# Changing a nanobody against Protein S100-G

The target was mammalian Protein S100-G: MSAKKSPEEMKSIFQKYAAKEGDPNQLSKEELKLLIQSEFPSLLKASSTLDNLFKELDKNGDGEVSYEEFEVFFKKLSQ

The starting nanobody, numbered sequentially along its chain: QVQLQESGGGLVQAGGSLRLSCAASGTIRGILFMGWYRQAPGKERELVAGILVGGTTDYADSVKGRFTISRDNAKNTVYLQMNSLKPEDTAVYYCAVLQLVLGEGLFGEDYWGQGTQVTVSS

In silico complex, binder last:
Amino acid sequence: MSAKKSPEEMKSIFQKYAAKEGDPNQLSKEELKLLIQSEFPSLLKASSTLDNLFKELDKNGDGEVSYEEFEVFFKKLSQ
Amino acid sequence: QVQLQESGGGLVQAGGSLRLSCAASGTIRGILFMGWYRQAPGKERELVAGILVGGTTDYADSVKGRFTISRDNAKNTVYLQMNSLKPEDTAVYYCAVLQLVLGEGLFGEDYWGQGTQVTVSS
């Protein structure tokens, strides 16, 4: 929980959830919801908030989130 | 670690307006979500409006068209403009913030304000 996470650990977490169905380099909305519910606190577990988070991550609107989109979003957040 | 300062509550007549503000300060890492929840006596706390870092908003059905949430990322401040207020809007309004912590690991932290009373007289 308090341990630092490397870029490789972030990618590993992404791939863990993306590999459940379809392309292992893309997160579906359902895979993102599962990732967030498992890795992050309950405030964002409300269904509508997760839908909105997916919209912000899915910049090209194709219904999936690439690791690049995921990484850019979270790096920008911490600036 | 993060402190929330709420302001703007009070007593107002039905049909009136109020603007709530909530400023986050302290150890700011990355604020993903800011929002307003409310709790009336004898009822459960409910989300009124939320806004994500990218600007995407969400509203409870009961306030759509009347309330507007906005955020100033540079000031780490969220606002709730409440128009056309009704007696059923009477509640304690709580600011809530989700911060994502990346330097010590990947996890989120929830912060809550102490609440501000909004009372709408008929």

All structures and binding outcomes here were computed, and none was measured in the lab.

## 1. Position 56 in CDR2

The first candidate changed T to S at position 56. The threonine lay against the target's N52 and E56, hydrogen bonding to E56 through both backbone and side chain.

Our model estimated that this change boosted binding, and the candidate became the template, the design on which further changes were made. Serine kept the hydroxyl and the same contacts. The methyl group was evidently dispensable, but the contacts did not explain why removing it helped.

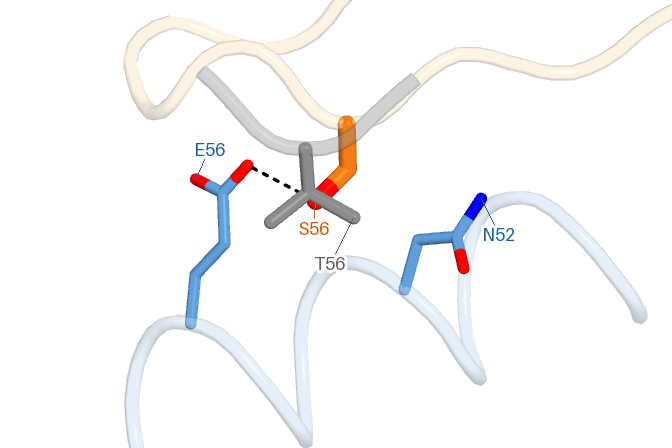
T to S at binder position 56 beside the target's N52 and E56, with the old side chain gray, the new one orange and target residues blue. In every panel, a dashed line is a polar contact in that particular model; a bond that most other predictions lack is treated as absent in the text.

## 2. Position 32 in CDR1

This candidate changed L to R at position 32, where leucine rested on the target's F73 and L77.

Arginine in the binder made it likely a far poorer binder than the template, which was retained. The model could not place the variant on the target with confidence. A charged group is costly to bury among hydrophobic side chains, which probably accounted for the loss.

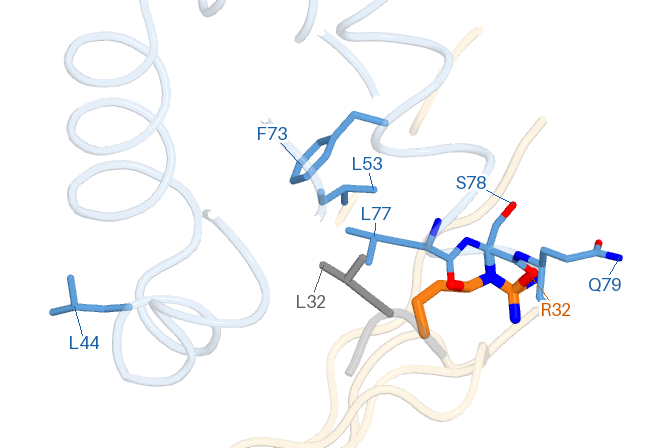
L to R at binder position 32, with the target's L44, L53, F73 and L77.

## 3. Positions 99 and 100 in CDR3

The changes were Q to K at position 99 and L to V at position 100. Q99 had no lasting contact with the target, while L100 sat against its F40, F74 and L77.

In this variant, predicted recognition of the target was far better, and it became the template. K99 made no lasting contact either, and V100 kept leucine's partners. Elsewhere, binder R29 reached target Q79, binder G30 formed a backbone hydrogen bond with target L77, and binder L106 met target F70, although binder S56 stopped packing against target E56. The shorter valine may have let the loops settle closer, but this candidate could not separate the two changes.

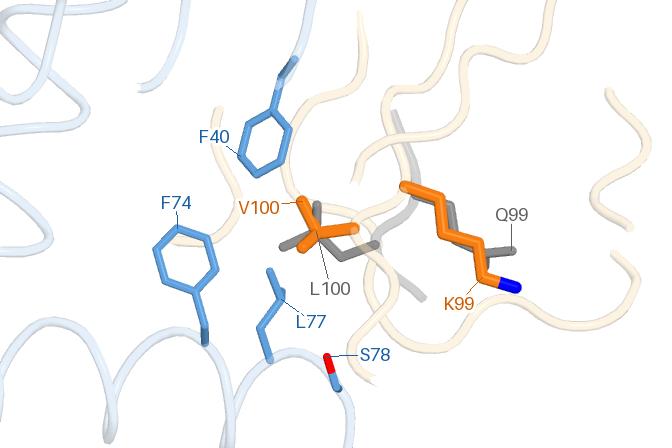
Q to K at binder position 99 and L to V at 100, with the target's F40, F74 and L77.

## 4. Positions 104 and 110 in CDR3

This candidate changed E to A at position 104 and D to P at position 110. E104 only grazed the target's E8 and E9, while D110 hydrogen bonded to its S42 and touched its L43.

The predicted verdict was a loss, so the template stayed. A104 remained peripheral, and P110 lay against the target's P41 and L43 without the hydrogen bond. Binder F33 and F107 gained contacts, but V100 lost target F40. Proline restricts the backbone and may have shifted CDR3, though neither change was tested alone.

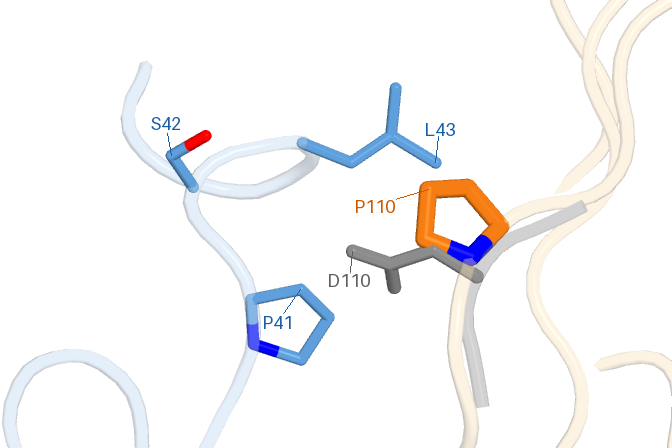
D to P at binder position 110, with the target's P41, S42 and L43.

## 5. Position 54 in CDR2 and 106 in CDR3

Here G went to S at position 54 and L to M at position 106. The backbone of G54 hydrogen bonded to the target's E56. L106 nestled against the target's F40, F70 and F74 and shared a backbone hydrogen bond with its E8.

Against the target, the model called this a probable wash, and the template stood. M106 additionally reached the target's M10 and I13. S54 bonded to target E56, but binder L52, G55 and S56 each lost an interaction with that glutamate. A gain in one loop may have offset a loss in the other.

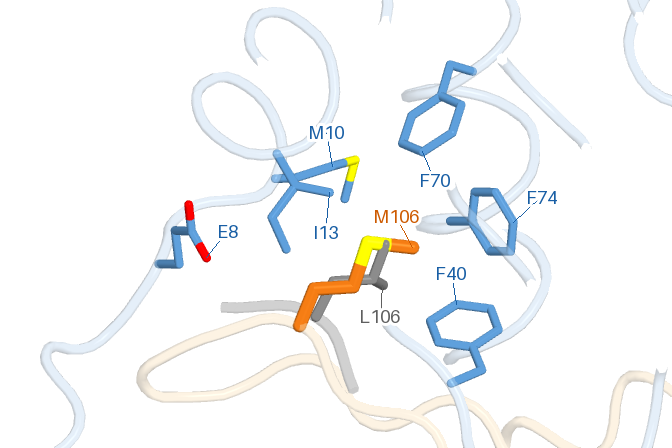
L to M at binder position 106, with the target's M10, I13, F40, F70 and F74.

## 6. Position 98 in CDR3

The change was L to Y at position 98, where leucine touched the target's F40, L43 and L44.

With tyrosine engineered in, the target was expected to find the binder a looser partner, so leucine stayed. Y98 kept those neighbors and added target S42, but binder L52 lost target T49 and binder A96 lost target L43. The bulky ring probably disturbed the surrounding fit.

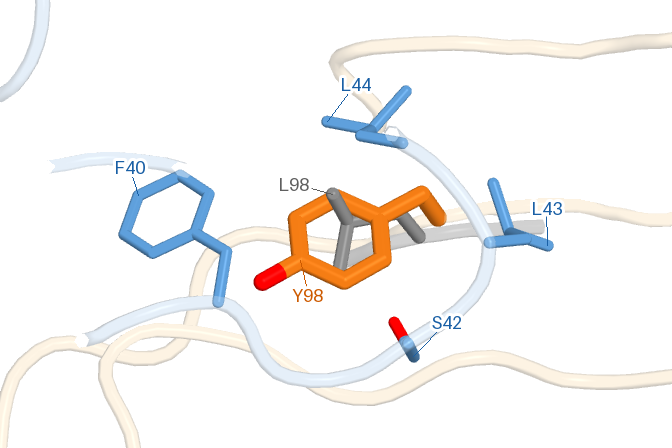
L to Y at binder position 98, with the target's F40, S42, L43 and L44.

## 7. Positions 56 and 58 in CDR2

This candidate changed S to D at position 56 and D to Y at position 58. S56 touched the target's N52 and hydrogen bonded to its E56, while D58 hydrogen bonded to its S48 and T49.

Our model estimated that the pair greatly diminished binding, and the template was kept. No reliable bound arrangement emerged. Aspartate at 56 would face a like charge on the target, and tyrosine at 58 would remove a compact hydrogen bond acceptor. Either could have been responsible.

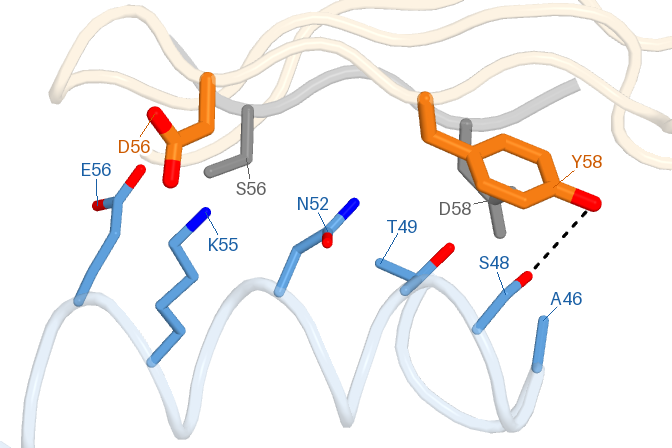
S to D at binder position 56 and D to Y at 58, with the target's S48, T49, N52 and E56.

## 8. Position 56 in CDR2 and 100 in CDR3

The changes, S to T at position 56 and V to L at position 100, restored two starting residues. S56 engaged the target's N52 and E56, and V100 its F40, F74 and L77.

Together they gave what was likely a far poorer binder than the template, and were dropped. T56 kept its hydrogen bonds, but L100 missed target L77, while binder L52 lost target T49 and binder L102 lost target S78. K99 was still present, so it apparently could not sustain the earlier gain without the smaller side chains.

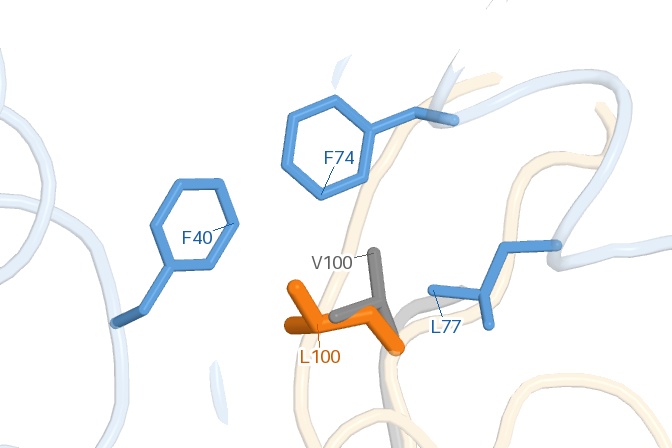
V to L at binder position 100, with the target's F40, F74 and L77.

## 9. Positions 100 and 106 in CDR3

This candidate changed V to L at position 100 and L to N at position 106. Both old residues touched the target's F40 and F74. V100 also met its L77, and L106 its F70 and the backbone of E8.

In this variant, predicted recognition was far poorer, leaving the template in place. L100 kept valine's partners, but N106 left the aromatic cluster and merely brushed the target's E39 and P41. Binder F107 found new contacts, while L102 lost target K75 and S78. A polar amide probably suited the cluster badly, although leucine at 100 may have shared the blame.

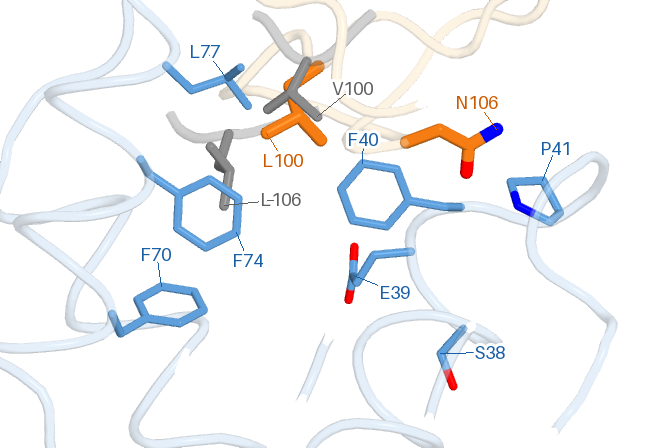
V to L at binder position 100 and L to N at 106, with the target's E39, F40, P41, F70 and F74.

## 10. Positions 98 and 110 in CDR3

Here L went to I at position 98 and D to Y at position 110. L98 contacted the target's F40, L43 and L44, and D110 its S42 and L43.

The computed verdict was a large loss, and the template stayed. I98 no longer reached target F40, and binder L32 lost target L53. Y110 hydrogen bonded to the target backbone at P41, S42 and L43, yet those bonds did not rescue the pair. Isoleucine branches nearer the backbone than leucine and may have fitted less well.

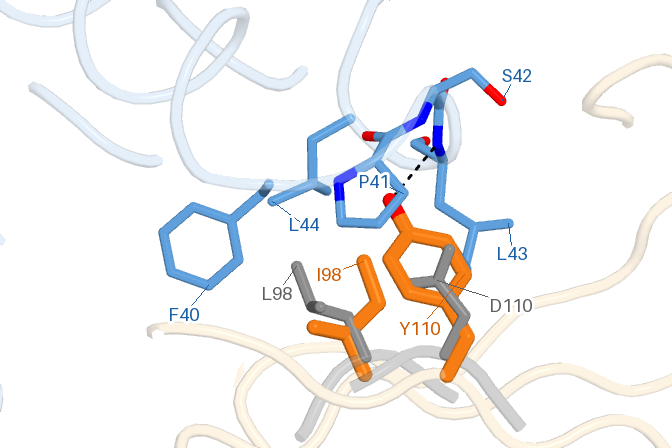
L to I at binder position 98 and D to Y at 110, with the target's F40, P41, S42, L43 and L44.

## 11. Position 52 in CDR2 and 106 in CDR3

The changes were L to K at position 52 and L to V at position 106. L52 lay along the target's T49, N52, L53 and E56. L106 met its F40, F70 and F74 and the backbone of E8.

The model indicated a probable severe impairment on the target, so neither change was kept. It found no trustworthy placement for the binder. Lysine may have buried a charge despite the nearby target E56, and valine may have been too short for the aromatic cluster.

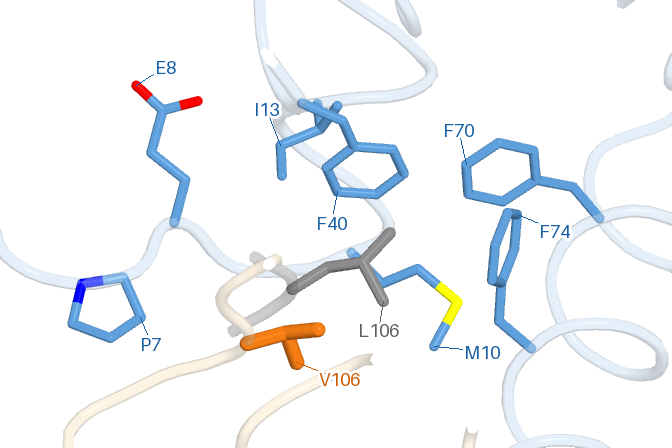
L to V at binder position 106, laid onto the template's pose, with the target's M10, I13, F40, F70 and F74.

## 12. Position 53 in CDR2

This candidate changed V to P at position 53, where valine touched the target's F73 and L77.

With proline in place, the target was predicted to find the binder an essentially unchanged partner, and the template stood. P53 kept target L77 but lost F73, while binder R29 gained a hydrogen bond to the backbone of target Q79. Another compact, nonpolar residue seemed sufficient here.

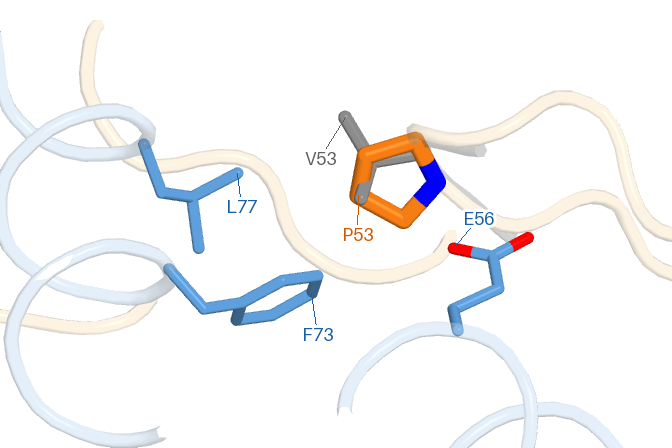
V to P at binder position 53, with the target's E56, F73 and L77.

## 13. Positions 102 and 107 in CDR3

Here L went to V at position 102 and F to L at position 107. L102 rested on the target's M10, K75 and S78, while F107 hardly reached its F40.

Our model estimated that these changes left binding about the same, and they were not carried forward. V102 touched the target's F74 and S78, L107 touched its K5, and binder L106 gained target I13. Both positions appeared to accept a smaller hydrophobic side chain.

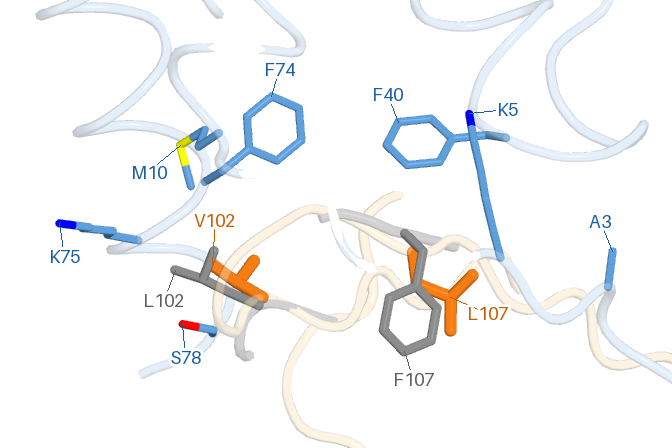
L to V at binder position 102 and F to L at 107, with the target's K5, M10, F74, K75 and S78.

## 14. Positions 104 and 107 in CDR3

The changes were E to G at position 104 and F to H at position 107. E104 skimmed the target's E8 and E9, and F107 its F40.

This binder was likely on par with the template, which was retained. G104 stayed marginal, H107 met target P7, and binder L106 gained target I13. Binder D110 traded its hydrogen bond to target S42 for contact with P41. Neither replaced side chain had much contact to lose, which probably explained the tolerance.

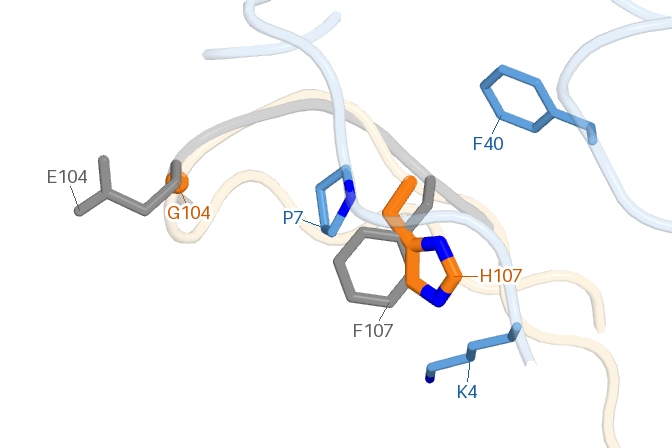
E to G at binder position 104 and F to H at 107, with the target's K4, P7 and F40.

## 15. Positions 53 and 54 in CDR2

This candidate changed V to H at position 53 and G to N at position 54. V53 touched the target's F73 and L77, and the G54 backbone bonded to its E56.

In this variant, computed recognition was poorer, so the template stayed. H53 kept valine's partners, and both new residues hydrogen bonded to target E56. However, binder L52 and G55 lost their hold on that glutamate, and binder L32 lost target L53. The larger side chains may have displaced the loop.

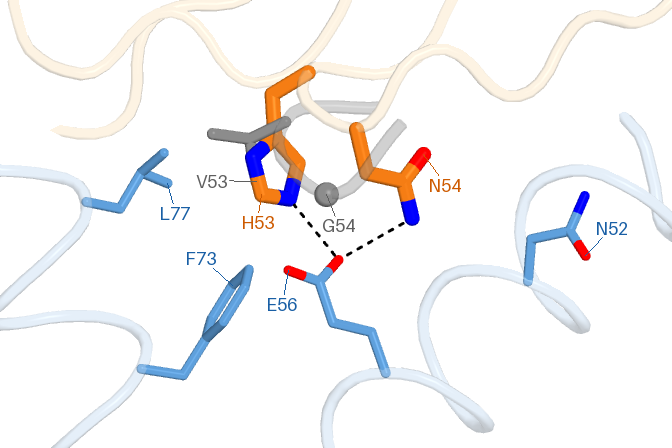
V to H at binder position 53 and G to N at 54, with the target's N52, E56, F73 and L77.

## 16. Positions 29 and 33 in CDR1

Here R went to Y at position 29 and F to L at position 33. R29 lay against the target's Q79, and F33 against its L44 and T49.

The predicted verdict was a loss, and both changes were dropped. Y29 only brushed the target's L77, S78 and Q79, and L33 scarcely reached its L43 and L44. Looser packing at either position could have explained the result.

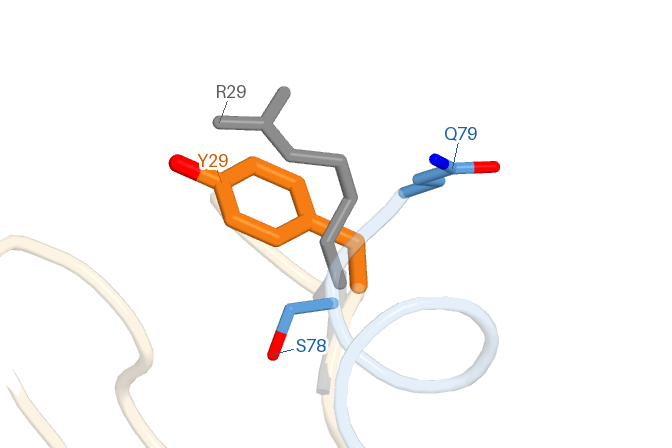
R to Y at binder position 29, with the target's S78 and Q79.

## 17. Positions 106 and 107 in CDR3

The changes were L to F at position 106 and F to H at position 107. L106 contacted the target's F40, F70 and F74 and bonded to its E8 backbone, while F107 grazed its F40.

On the target, the model saw a probable improvement, and this candidate became the template. F106 kept leucine's interactions and added the target's M10 and I13, while H107 remained marginal. Binder L102 gained target F74, and binder D110 lost its bond to target S42. The ring at 106 plausibly filled the aromatic cluster better, though it was not tested apart from H107, and methionine had reached the same residues without a net gain.

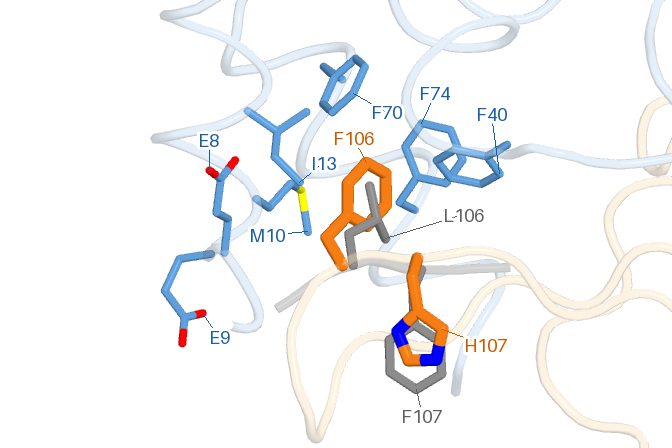
L to F at binder position 106 and F to H at 107, with the target's M10, I13, F40, F70 and F74.

## 18. Positions 98 and 108 in CDR3

This candidate changed L to V at position 98 and G to K at position 108. L98 touched the target's F40 and L44, while G108 made only faint contact with its F40.

With both engineered in, the target was expected to find the binder a looser partner, and the template stayed. V98 touched the target's L43 and L44 but lost F40. K108 met F40 and hydrogen bonded to target S42, while binder F106 lost its backbone bond to target E8. Shortening residue 98 or giving up glycine's flexibility may have shifted the loop.

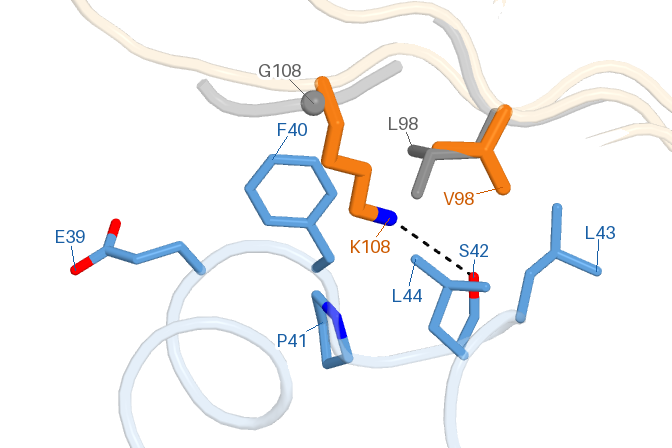
L to V at binder position 98 and G to K at 108, with the target's F40, S42, L43 and L44.

## The resulting design

Candidate 17 was the best overall, with a confidently modelled interface and far better predicted binding than the start. It carried S56, K99, V100, F106 and H107.

Its sequence was: QVQLQESGGGLVQAGGSLRLSCAASGTIRGILFMGWYRQAPGKERELVAGILVGGSTDYADSVKGRFTISRDNAKNTVYLQMNSLKPEDTAVYYCAVLKVVLGEGFHGEDYWGQGTQVTVSS

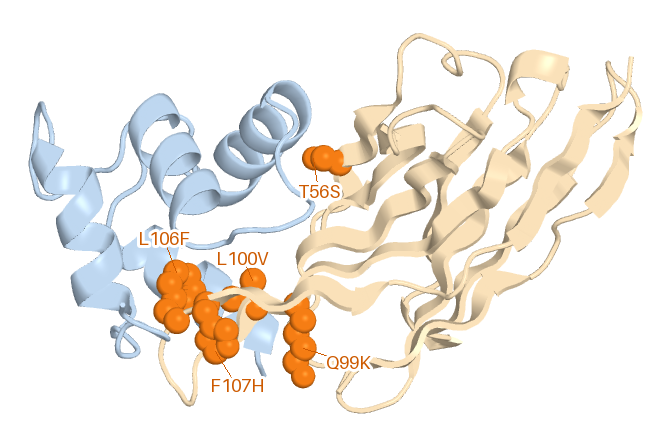
The whole final complex, with the target pale blue, the binder pale orange and the side chains that differ from the start as orange spheres.

## What the target wanted from a binder

The predictions favored hydrophobic side chains sized to their sites. In CDR3, that meant phenylalanine at 106 against the target's M10, I13, F40, F70 and F74, valine at 100 against its F40, F74 and L77, and leucine at 98 against its F40 and L44. In CDR1, binder L32 covered the target's F73 and L77, and binder F33 its L43 and L44. Framework residues Y37 and W112 also met target L43, but were never varied.

In CDR2, the predictions favored leucine at 52, a compact nonpolar residue at 53, and small residues at 54 to 56 that offered hydrogen bonds to the target's E56. Serine did better than threonine at 56, and aspartate at 58 bonded to the target's S48 and T49. Binder positions 102, 104 and 107 appeared more forgiving.

The clearest things to avoid, by these predictions, were arginine at 32 and tyrosine at 98, each tested alone. Paired changes also cautioned against lysine at 52, aspartate at 56, tyrosine at 58, a return to leucine at 100, and short or polar residues at 106. New hydrogen bonds did not by themselves bring a predicted gain when the surrounding packing was lost.